A binder for this site on a DUF6883 domain-containing protein from Cyanobacteriota has to suit two kinds of chemistry. Strands present nonpolar valine, isoleucine and methionine side chains, while nearby loop and helix residues present polar groups that need partners once water is displaced. The binder here is a nanobody (VHH).

Target sequence: MLPHADHAIVDEAKICDYLLSDTHPVGRFKARVFRSLGYTVESWTRLRDDLLHHGQTGTVQRIEMSAYGMKVVISATLKGPNGSARPFRTVWLIPDHSNQPRLVTAFPE

Starting nanobody, the first running best: QLQLVESGGGLVQAGGSMRLSCAASRNIILSSPGWHRQAPGKQRELVAKILDQYILYADSVKGRFTISRDNTKNTVYLQMNSLKVEDTAVYYCAAGISSTPKWYWGQGTQVTVSS

Folding the sequences together gives this model.
Amino acid sequence: MLPHADHAIVDEAKICDYLLSDTHPVGRFKARVFRSLGYTVESWTRLRDDLLHHGQTGTVQRIEMSAYGMKVVISATLKGPNGSARPFRTVWLIPDHSNQPRLVTAFPE
Amino acid sequence: QLQLVESGGGLVQAGGSMRLSCAASRNIILSSPGWHRQAPGKQRELVAKILDQYILYADSVKGRFTISRDNTKNTVYLQMNSLKVEDTAVYYCAAGISSTPKWYWGQGTQVTVSS
Repeated sequence: MLPHADHAIVDEAKICDYLLSDTHPVGRFKARVFRSLGYTVESWTRLRDDLLHHGQTGTVQRIEMSAYGMKVVISATLKGPNGSARPFRTVWLIPDHSNQPRLVTAFPE
Repeated sequence: QLQLVESGGGLVQAGGSMRLSCAASRNIILSSPGWHRQAPGKQRELVAKILDQYILYADSVKGRFTISRDNTKNTVYLQMNSLKVEDTAVYYCAAGISSTPKWYWGQGTQVTVSS
């Protein structure tokens, strides 16, 4: 599981302005996948909670040191509100001087 | 209030060894303990960290430095071997505790490697 998963944060802006955004240059392609699982901007807290759970229960695939901290890649199944389930990866950053992982991105495997 | 206290620093010749220790001021298990260093004119950088079951090292110290811990003493160690002049820095212990996202730093200990 993600180190310090119980302190992890998924920012509202990461979800609403990136992962579920129809207009973000990169995120809009991810938004299509999340909407196919039943996620909506109106229920963005469900995606937040499911991504936190993904980090808490998933398998660490990789940890890399970077200039800004440790990058952790997690794999697990994501089951959306409509019951559809897909394997997903989440990417988290743990700053060098913090116990608080922050979600960077998420995508299907 | 948790305090981290470093010890073991000082002057050492290049090629030598030194062991740093970092003890918690209270009987509490440290979370993600690590060592950082700041050389004159440089930014503080991570040197080594214990992250749950994972141990991570900066490339510049791999194979020369070893981080370890003794949870019964709430102490973390940095064994530094094959020291180089470029290892000269103030070394800081840093850690958290599992009950809070707060992060704690020691006051630092000077390590000076002379040729």

All structures and changes in binding are computed, not measured. Numbering is sequential along each chain and follows no antibody scheme. Every replacement is in the binder, and each candidate is made from the running best and compared with it.

## Candidate 1

Ser31, in CDR1, grazes target His4 and Asn99. Can Ser31→Arg be regarded as beneficial for engaging the target?

Result: No, it is predicted to be inconsequential, and Ser31 stays. Arginine lies against target His4, hydrogen-bonds to His4 and His7, and forms a salt bridge with Asp6. The cost of desolvating and immobilizing it may cancel these gains.

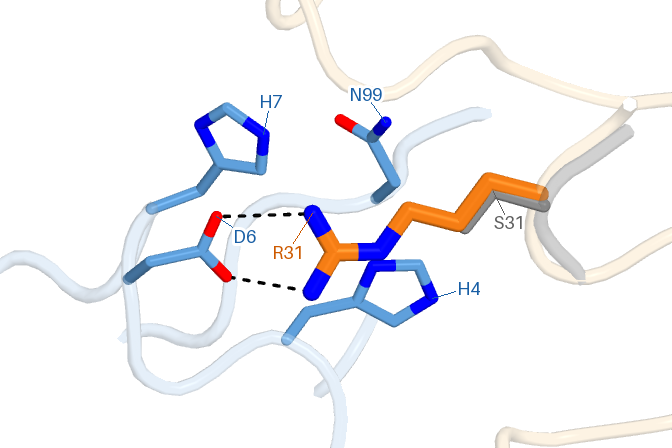
Ser31→Arg, with the old side chain gray, the new one orange, and target His4, Asp6, His7 and Asn99 blue. In every panel, a dashed line is a polar contact in that particular model; some don't hold up in repeat predictions, and the text doesn't count them.

## Candidate 2

Leu51, in CDR2, rests against target Pro3 and Ile94. Is the Leu51→Phe variant going to bind worse?

Result: Yes, worse in the prediction, so Leu51 stays. No reliable bound arrangement emerges, but a rigid ring may be too bulky here.

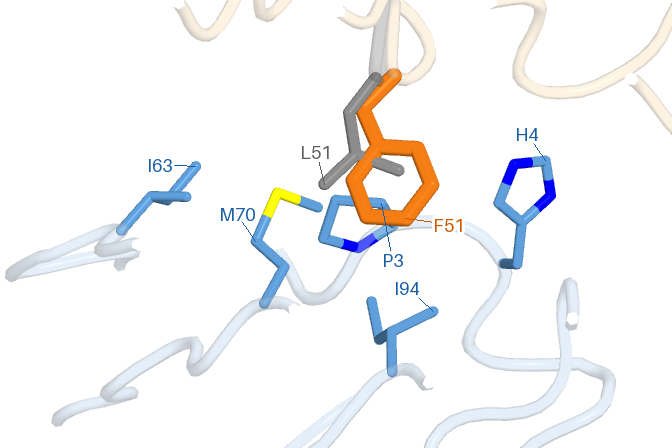
Leu51→Phe beside target Pro3, His4, Ile63, Met70 and Ile94.

## Candidate 3

In CDR2, Lys49 touches target Met70 and hydrogen-bonds to the Asp96 backbone, while binder Asp52 touches target Pro3. What is the call on Lys49→Arg with Asp52→Tyr: keep, cut or indifferent?

Result: Indifferent; predicted binding is flat, and neither is adopted. Arginine retains target Met70 and bonds to the Pro95 and Ser98 backbones. Tyrosine contacts target Pro3 and His4, bonding to the latter's backbone. Both may be tolerated, or their effects may cancel.

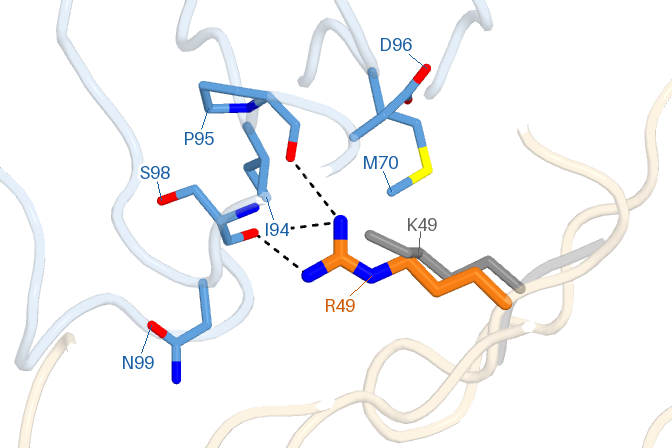
Lys49→Arg among target Met70, Pro95, Asp96 and Ser98.

## Candidate 4

Gln53, in CDR2, has no persistent contact with the target. Can Gln53→Gly be considered beneficial?

Result: No, it is computed to make little difference, and Gln53 stays. Glycine has no lasting contact either, which probably explains the tolerance.

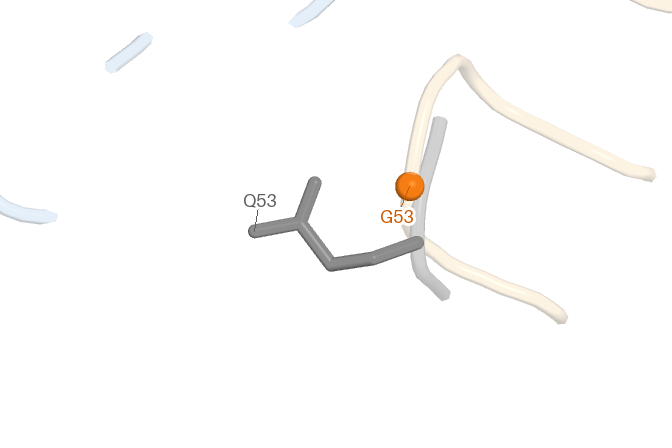
Gln53→Gly, with no target residue near enough to draw.

## Candidate 5

Tyr54, in CDR2, lies on target strand residues Val60 and Ile63. Will the Tyr54→Val variant bind worse?

Result: Yes, far worse by prediction, so Tyr54 stays. The complex cannot be modelled confidently; valine is nonpolar but may be too short to cover this patch.

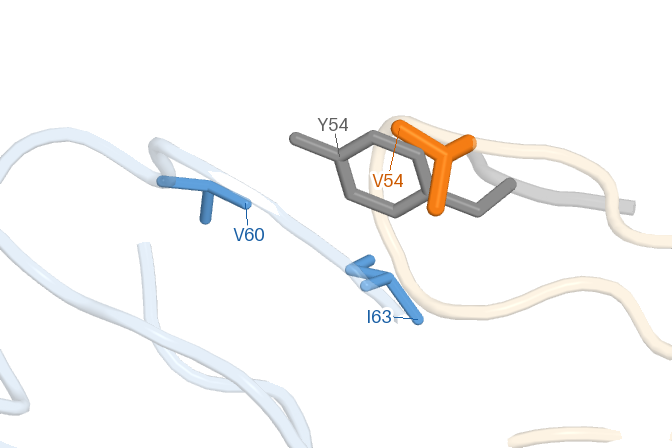
Tyr54→Val beside target Val60 and Ile63.

## Candidate 6

Ser31 brushes target His4 and Asn99, and Gly96 in CDR3 brushes the same asparagine. Keep, cut or indifferent for Ser31→Asp with Gly96→Ala?

Result: Cut; predicted binding worsens. With no dependable pose, a cost from the new negative charge cannot be separated from one due to lost glycine flexibility.

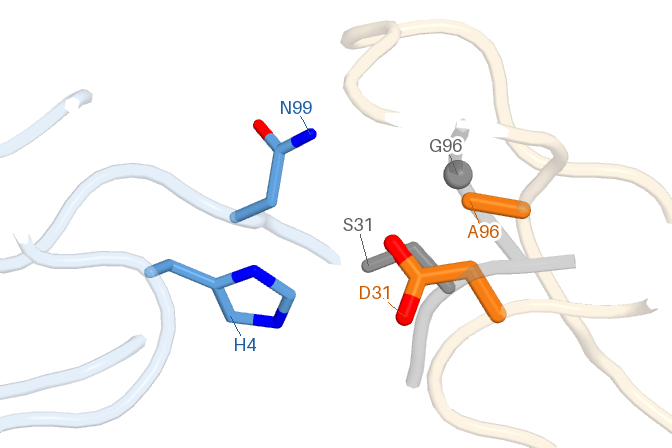
Ser31→Asp and Gly96→Ala near target His4 and Asn99.

## Candidate 7

Ser32, in CDR1, sits against target His4 and hydrogen-bonds to it. Does Ser32→Thr benefit engagement?

Result: No, it is predicted to be detrimental, and Ser32 stays. The pose is uncertain. Since threonine keeps the hydroxyl, its extra methyl group is the likely obstacle.

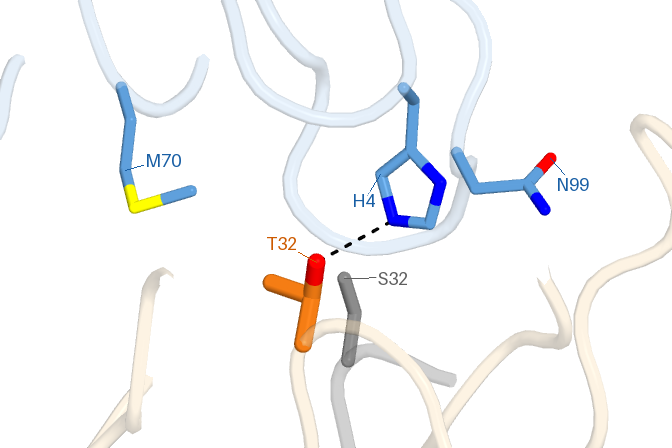
Ser32→Thr near target His4, Met70 and Asn99.

## Candidate 8

Asp52 leans on target Pro3. Is the Asp52→Ile variant going to bind worse?

Result: Yes, computed binding is far worse, and Asp52 stays. No trustworthy pose shows why. Isoleucine branches near the backbone and lacks the polar tip of aspartate or tyrosine, and either feature could matter.

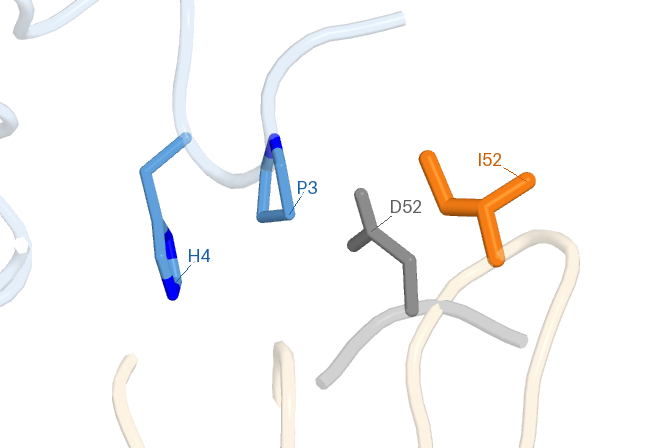
Asp52→Ile beside target Pro3 and His4.

## Candidate 9

Tyr54 covers target Val60 and Ile63. What is the call on Tyr54→Met: keep, cut or indifferent?

Result: Cut; predicted binding worsens greatly, with no settled pose. Methionine reaches farther than valine, suggesting that nonpolar length cannot substitute for tyrosine's flat ring.

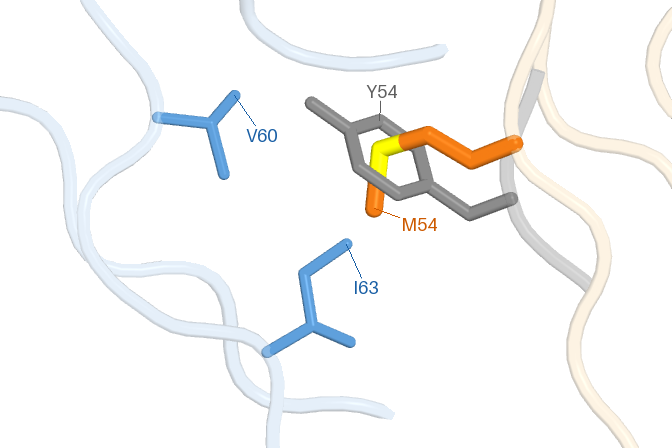
Tyr54→Met beside target Val60 and Ile63.

## Candidate 10

Asp52 contacts target Pro3, while Thr100 in CDR3 skims target His7 and Asn99. Can Asp52→Glu with Thr100→Ser be regarded as beneficial?

Result: Yes, the pair is predicted to be beneficial, and both enter the running best. Glutamate retains target Pro3 and adds a hydrogen bond to the His4 backbone, whereas the serine makes no steady contact. Glutamate's longer reach is a plausible cause, but neither replacement is tested alone.

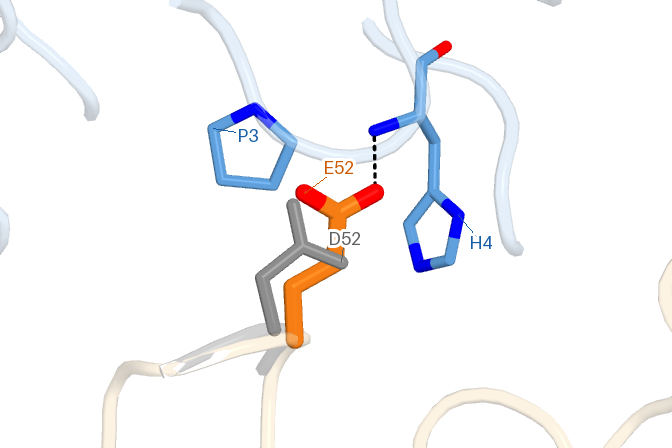
Asp52→Glu beside target Pro3 and His4.

## Candidate 11

Lys49 lies along target Met70 and bonds to the Asp96 backbone. Will the Lys49→Tyr variant bind worse?

Result: Yes, it is expected to bind far worse, so Lys49 stays. Its placement is unresolved, but a stiff, neutral ring probably cannot mimic flexible, positively charged lysine or arginine.

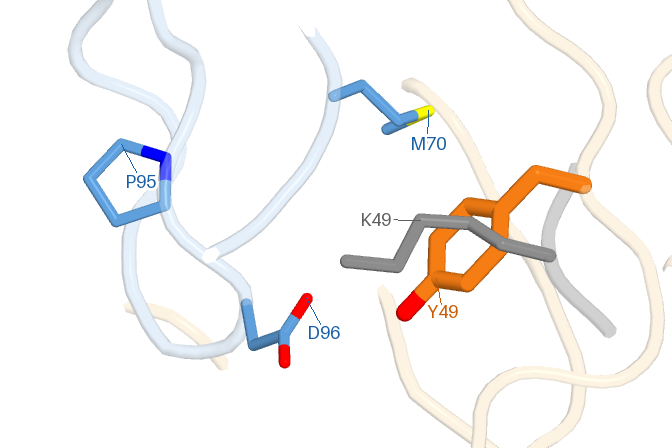
Lys49→Tyr near target Met70, Pro95 and Asp96.

## Candidate 12

Tyr54 now touches target Pro3 as well as Val60 and Ile63. Keep, cut or indifferent for Tyr54→Arg?

Result: Cut; modelled binding falls sharply, and no reliable complex appears. Arginine removes the ring and brings a charge that probably suits this nonpolar patch poorly.

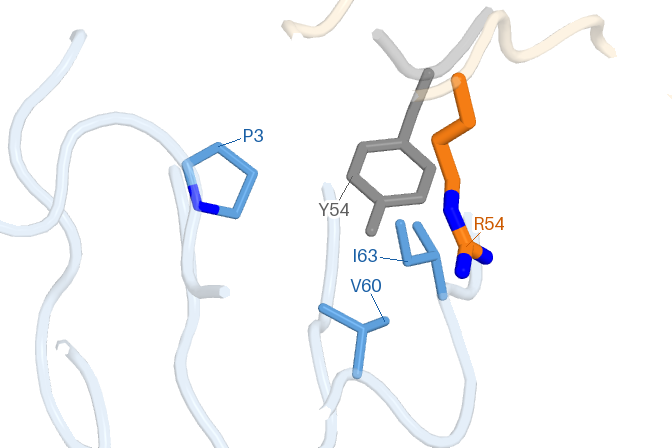
Tyr54→Arg beside target Pro3, Val60 and Ile63.

## Candidate 13

The binder's Ser98, in CDR3, only grazes target His7 in the running best. Is Ser98→Thr beneficial?

Result: No, it is inconsequential in the prediction, and serine stays. Threonine touches target His7 just as lightly, so its methyl group seems to add little.

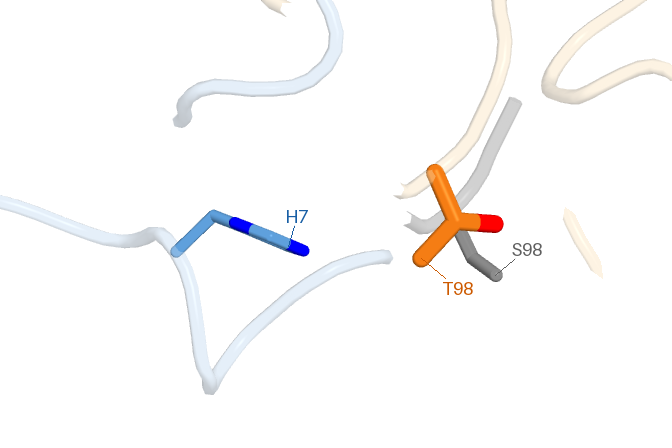
Binder Ser98→Thr near target His7.

## Candidate 14

Tyr54 spans target Pro3, Val60 and Ile63. Is the Tyr54→Ile variant going to bind worse?

Result: Yes, far worse as computed, and Tyr54 stays. The pose is again uncertain. Together, valine, methionine, arginine and isoleucine suggest a need for tyrosine's broad face, though a role for its hydroxyl remains possible.

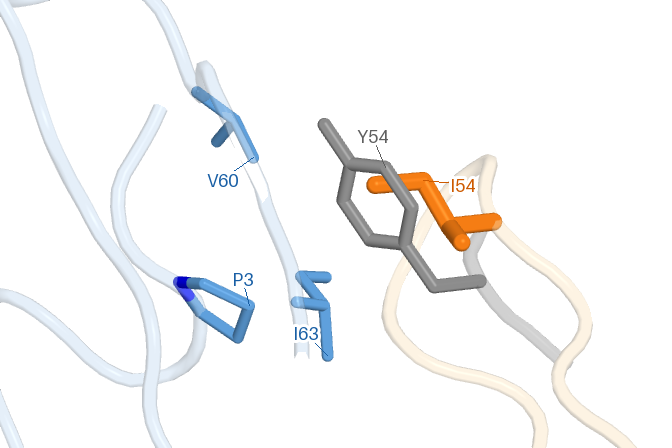
Tyr54→Ile beside target Pro3, Val60 and Ile63.

## Candidate 15

Trp103, in CDR3, presses against target loop residues His97, Ser98 and Asn99. What is the call on Trp103→Met: keep, cut or indifferent?

Result: Keep; predicted binding improves, and Met103 joins the running best. Methionine touches the same residues. Binder Leu46 gains contact with target Met70, and binder Pro101 gains contact with target His7 and a backbone-to-backbone hydrogen bond with Asn99. Hydrogen bonds are lost from binder Ser31 and Ser32 to target Asn99, and from binder Lys49 to the target Asp96 backbone. A slimmer side chain may let the surfaces settle together more favorably.

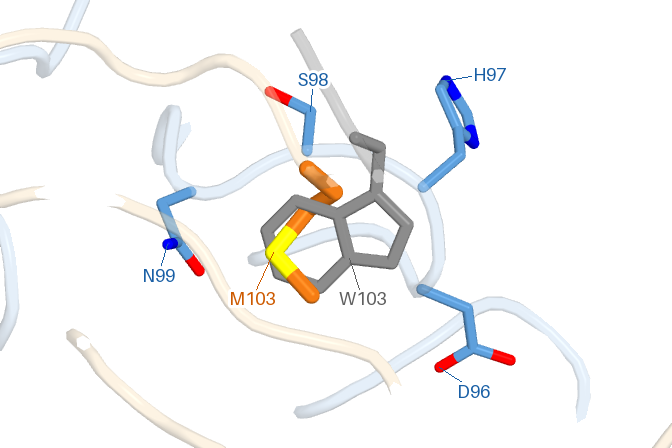
Trp103→Met beside target Asp96, His97, Ser98 and Asn99.

## Candidate 16

Met103 contacts target His97, Ser98 and Asn99. Can Met103→Leu be regarded as beneficial?

Result: Yes, it is computed to be beneficial, and Leu103 is carried forward. Leucine touches target His97 and Ser98, while Asn99 now accepts a hydrogen bond from binder Lys49. Binder Leu51 loses a contact with target Met70. Leucine, smaller than tryptophan and less flexible than methionine, may fit this loop at lower cost.

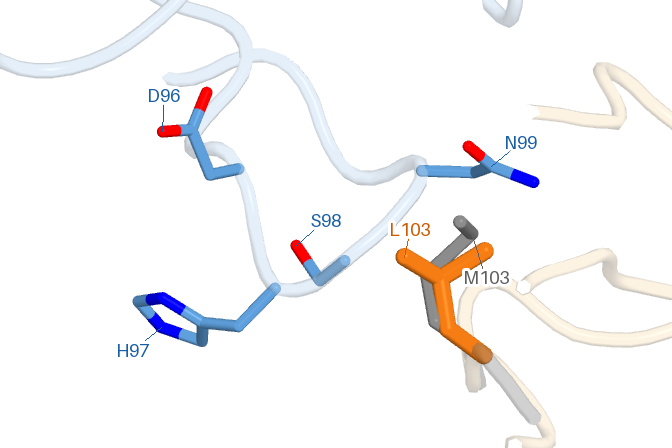
Met103→Leu beside target Asp96, His97, Ser98 and Asn99.

## Candidate 17

Ser31 skims target His4 and Asn99; binder Lys49 touches target Met70 and bonds to Asn99. Will Ser31→Thr with Lys49→Val bind worse?

Result: Yes, far worse by prediction, and both are dropped. No convincing pose emerges. Losing lysine's reach and charge would fit the earlier tyrosine result, but threonine may contribute.

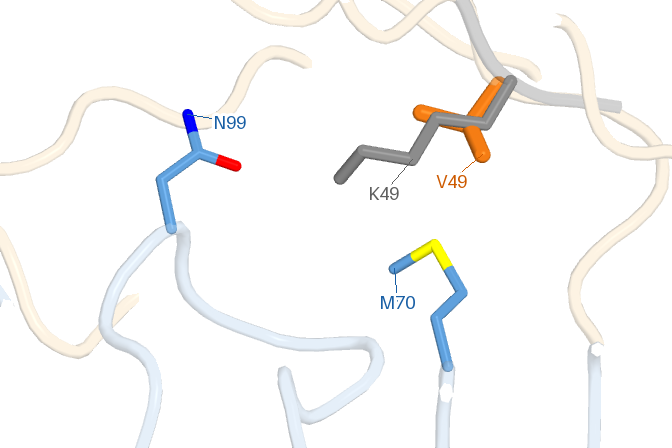
Lys49→Val near target Met70 and Asn99, with the variant laid onto the earlier design's pose.

## Candidate 18

Ser32 hydrogen-bonds to target His4, and binder Leu103 rests on target His97 and Ser98. Keep, cut or indifferent for Ser32→Tyr with Leu103→Ile?

Result: Cut; predicted binding worsens greatly, leaving the pose undetermined. Tyrosine may crowd a position where even threonine is unfavorable, though isoleucine's branching could also hurt.

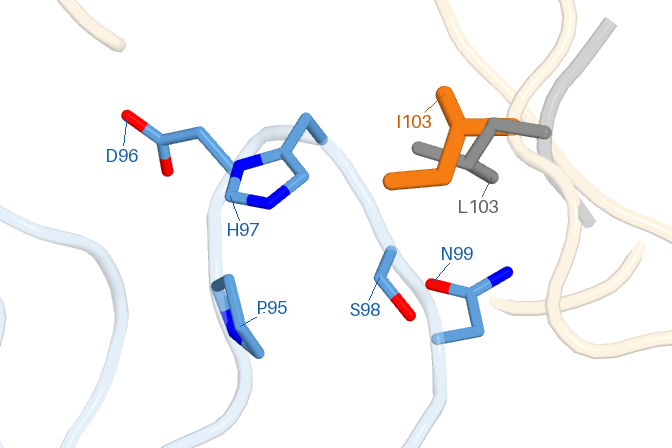
Leu103→Ile beside the target loop from Pro95 to Asn99.

## Candidate 19

Ser32 bonds to target His4, while binder Glu52 touches target Pro3 and bonds to the His4 backbone. Is Ser32→Ile with Glu52→Phe beneficial?

Result: No, the pair is predicted to be strongly detrimental, and the running best stands. The pose shifts, placing isoleucine on target Met70 and Ile94, and phenylalanine on Pro3 and His4. Binder Lys49 trades its bond to target Asn99 for a salt bridge with Asp96. Target Met70 gains binder Leu51 but loses Leu46, and binder His36 leaves target Asp96. Losing the hydrogen bonds to target His4 may outweigh the new packing, though neither replacement is isolated.

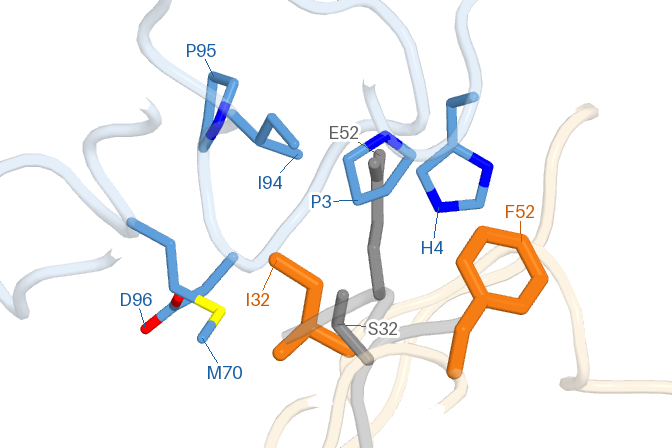
Ser32→Ile and Glu52→Phe near target Pro3, His4, Met70 and Ile94, with the old binder laid onto the new pose.

## What this target wants

The overall best is candidate 16, which carries Asp52→Glu, Thr100→Ser and Trp103→Leu. It is predicted to bind far better than the start, with a confidently modelled interface.

Final sequence: QLQLVESGGGLVQAGGSMRLSCAASRNIILSSPGWHRQAPGKQRELVAKILEQYILYADSVKGRFTISRDNTKNTVYLQMNSLKVEDTAVYYCAAGISSSPKLYWGQGTQVTVSS

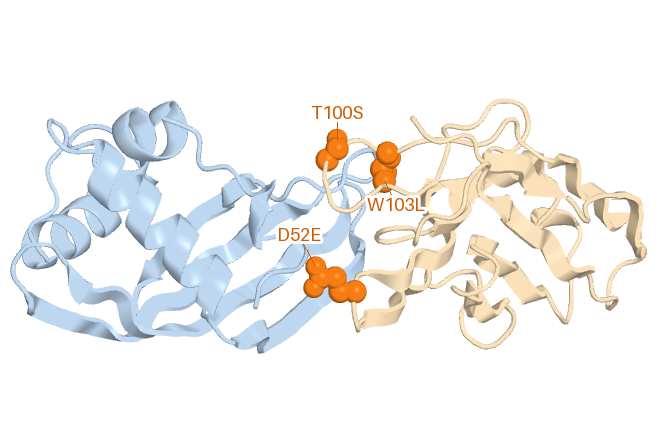
The whole final complex, with the target pale blue, the binder pale orange and side chains that differ from the start as orange spheres.

The predictions favor shape-matched nonpolar cover for the strands and nearby proline: binder Tyr54 over target Pro3, Val60 and Ile63, and binder Leu51 on target Pro3 and Ile94. Binder Leu46 and Leu56, never varied, extend this cover around target Met70.

At target His4, they favor a small hydrogen-bonding Ser32 and a polar-tipped residue at binder position 52, with glutamate faring best when accompanied by Ser100. Binder position 49 appears to need a long, positive side chain that crosses target Met70 to reach the loop. Against target His97 and Ser98, binder position 103 does best with leucine, followed by methionine and then tryptophan.

The predictions discourage replacing Tyr54 with aliphatic or positively charged side chains, enlarging Ser32 or Leu51, and placing isoleucine at 52 or tyrosine at 49. The single replacements at binder positions 31, 53 and 98 leave predicted binding about level, even where one adds a salt bridge.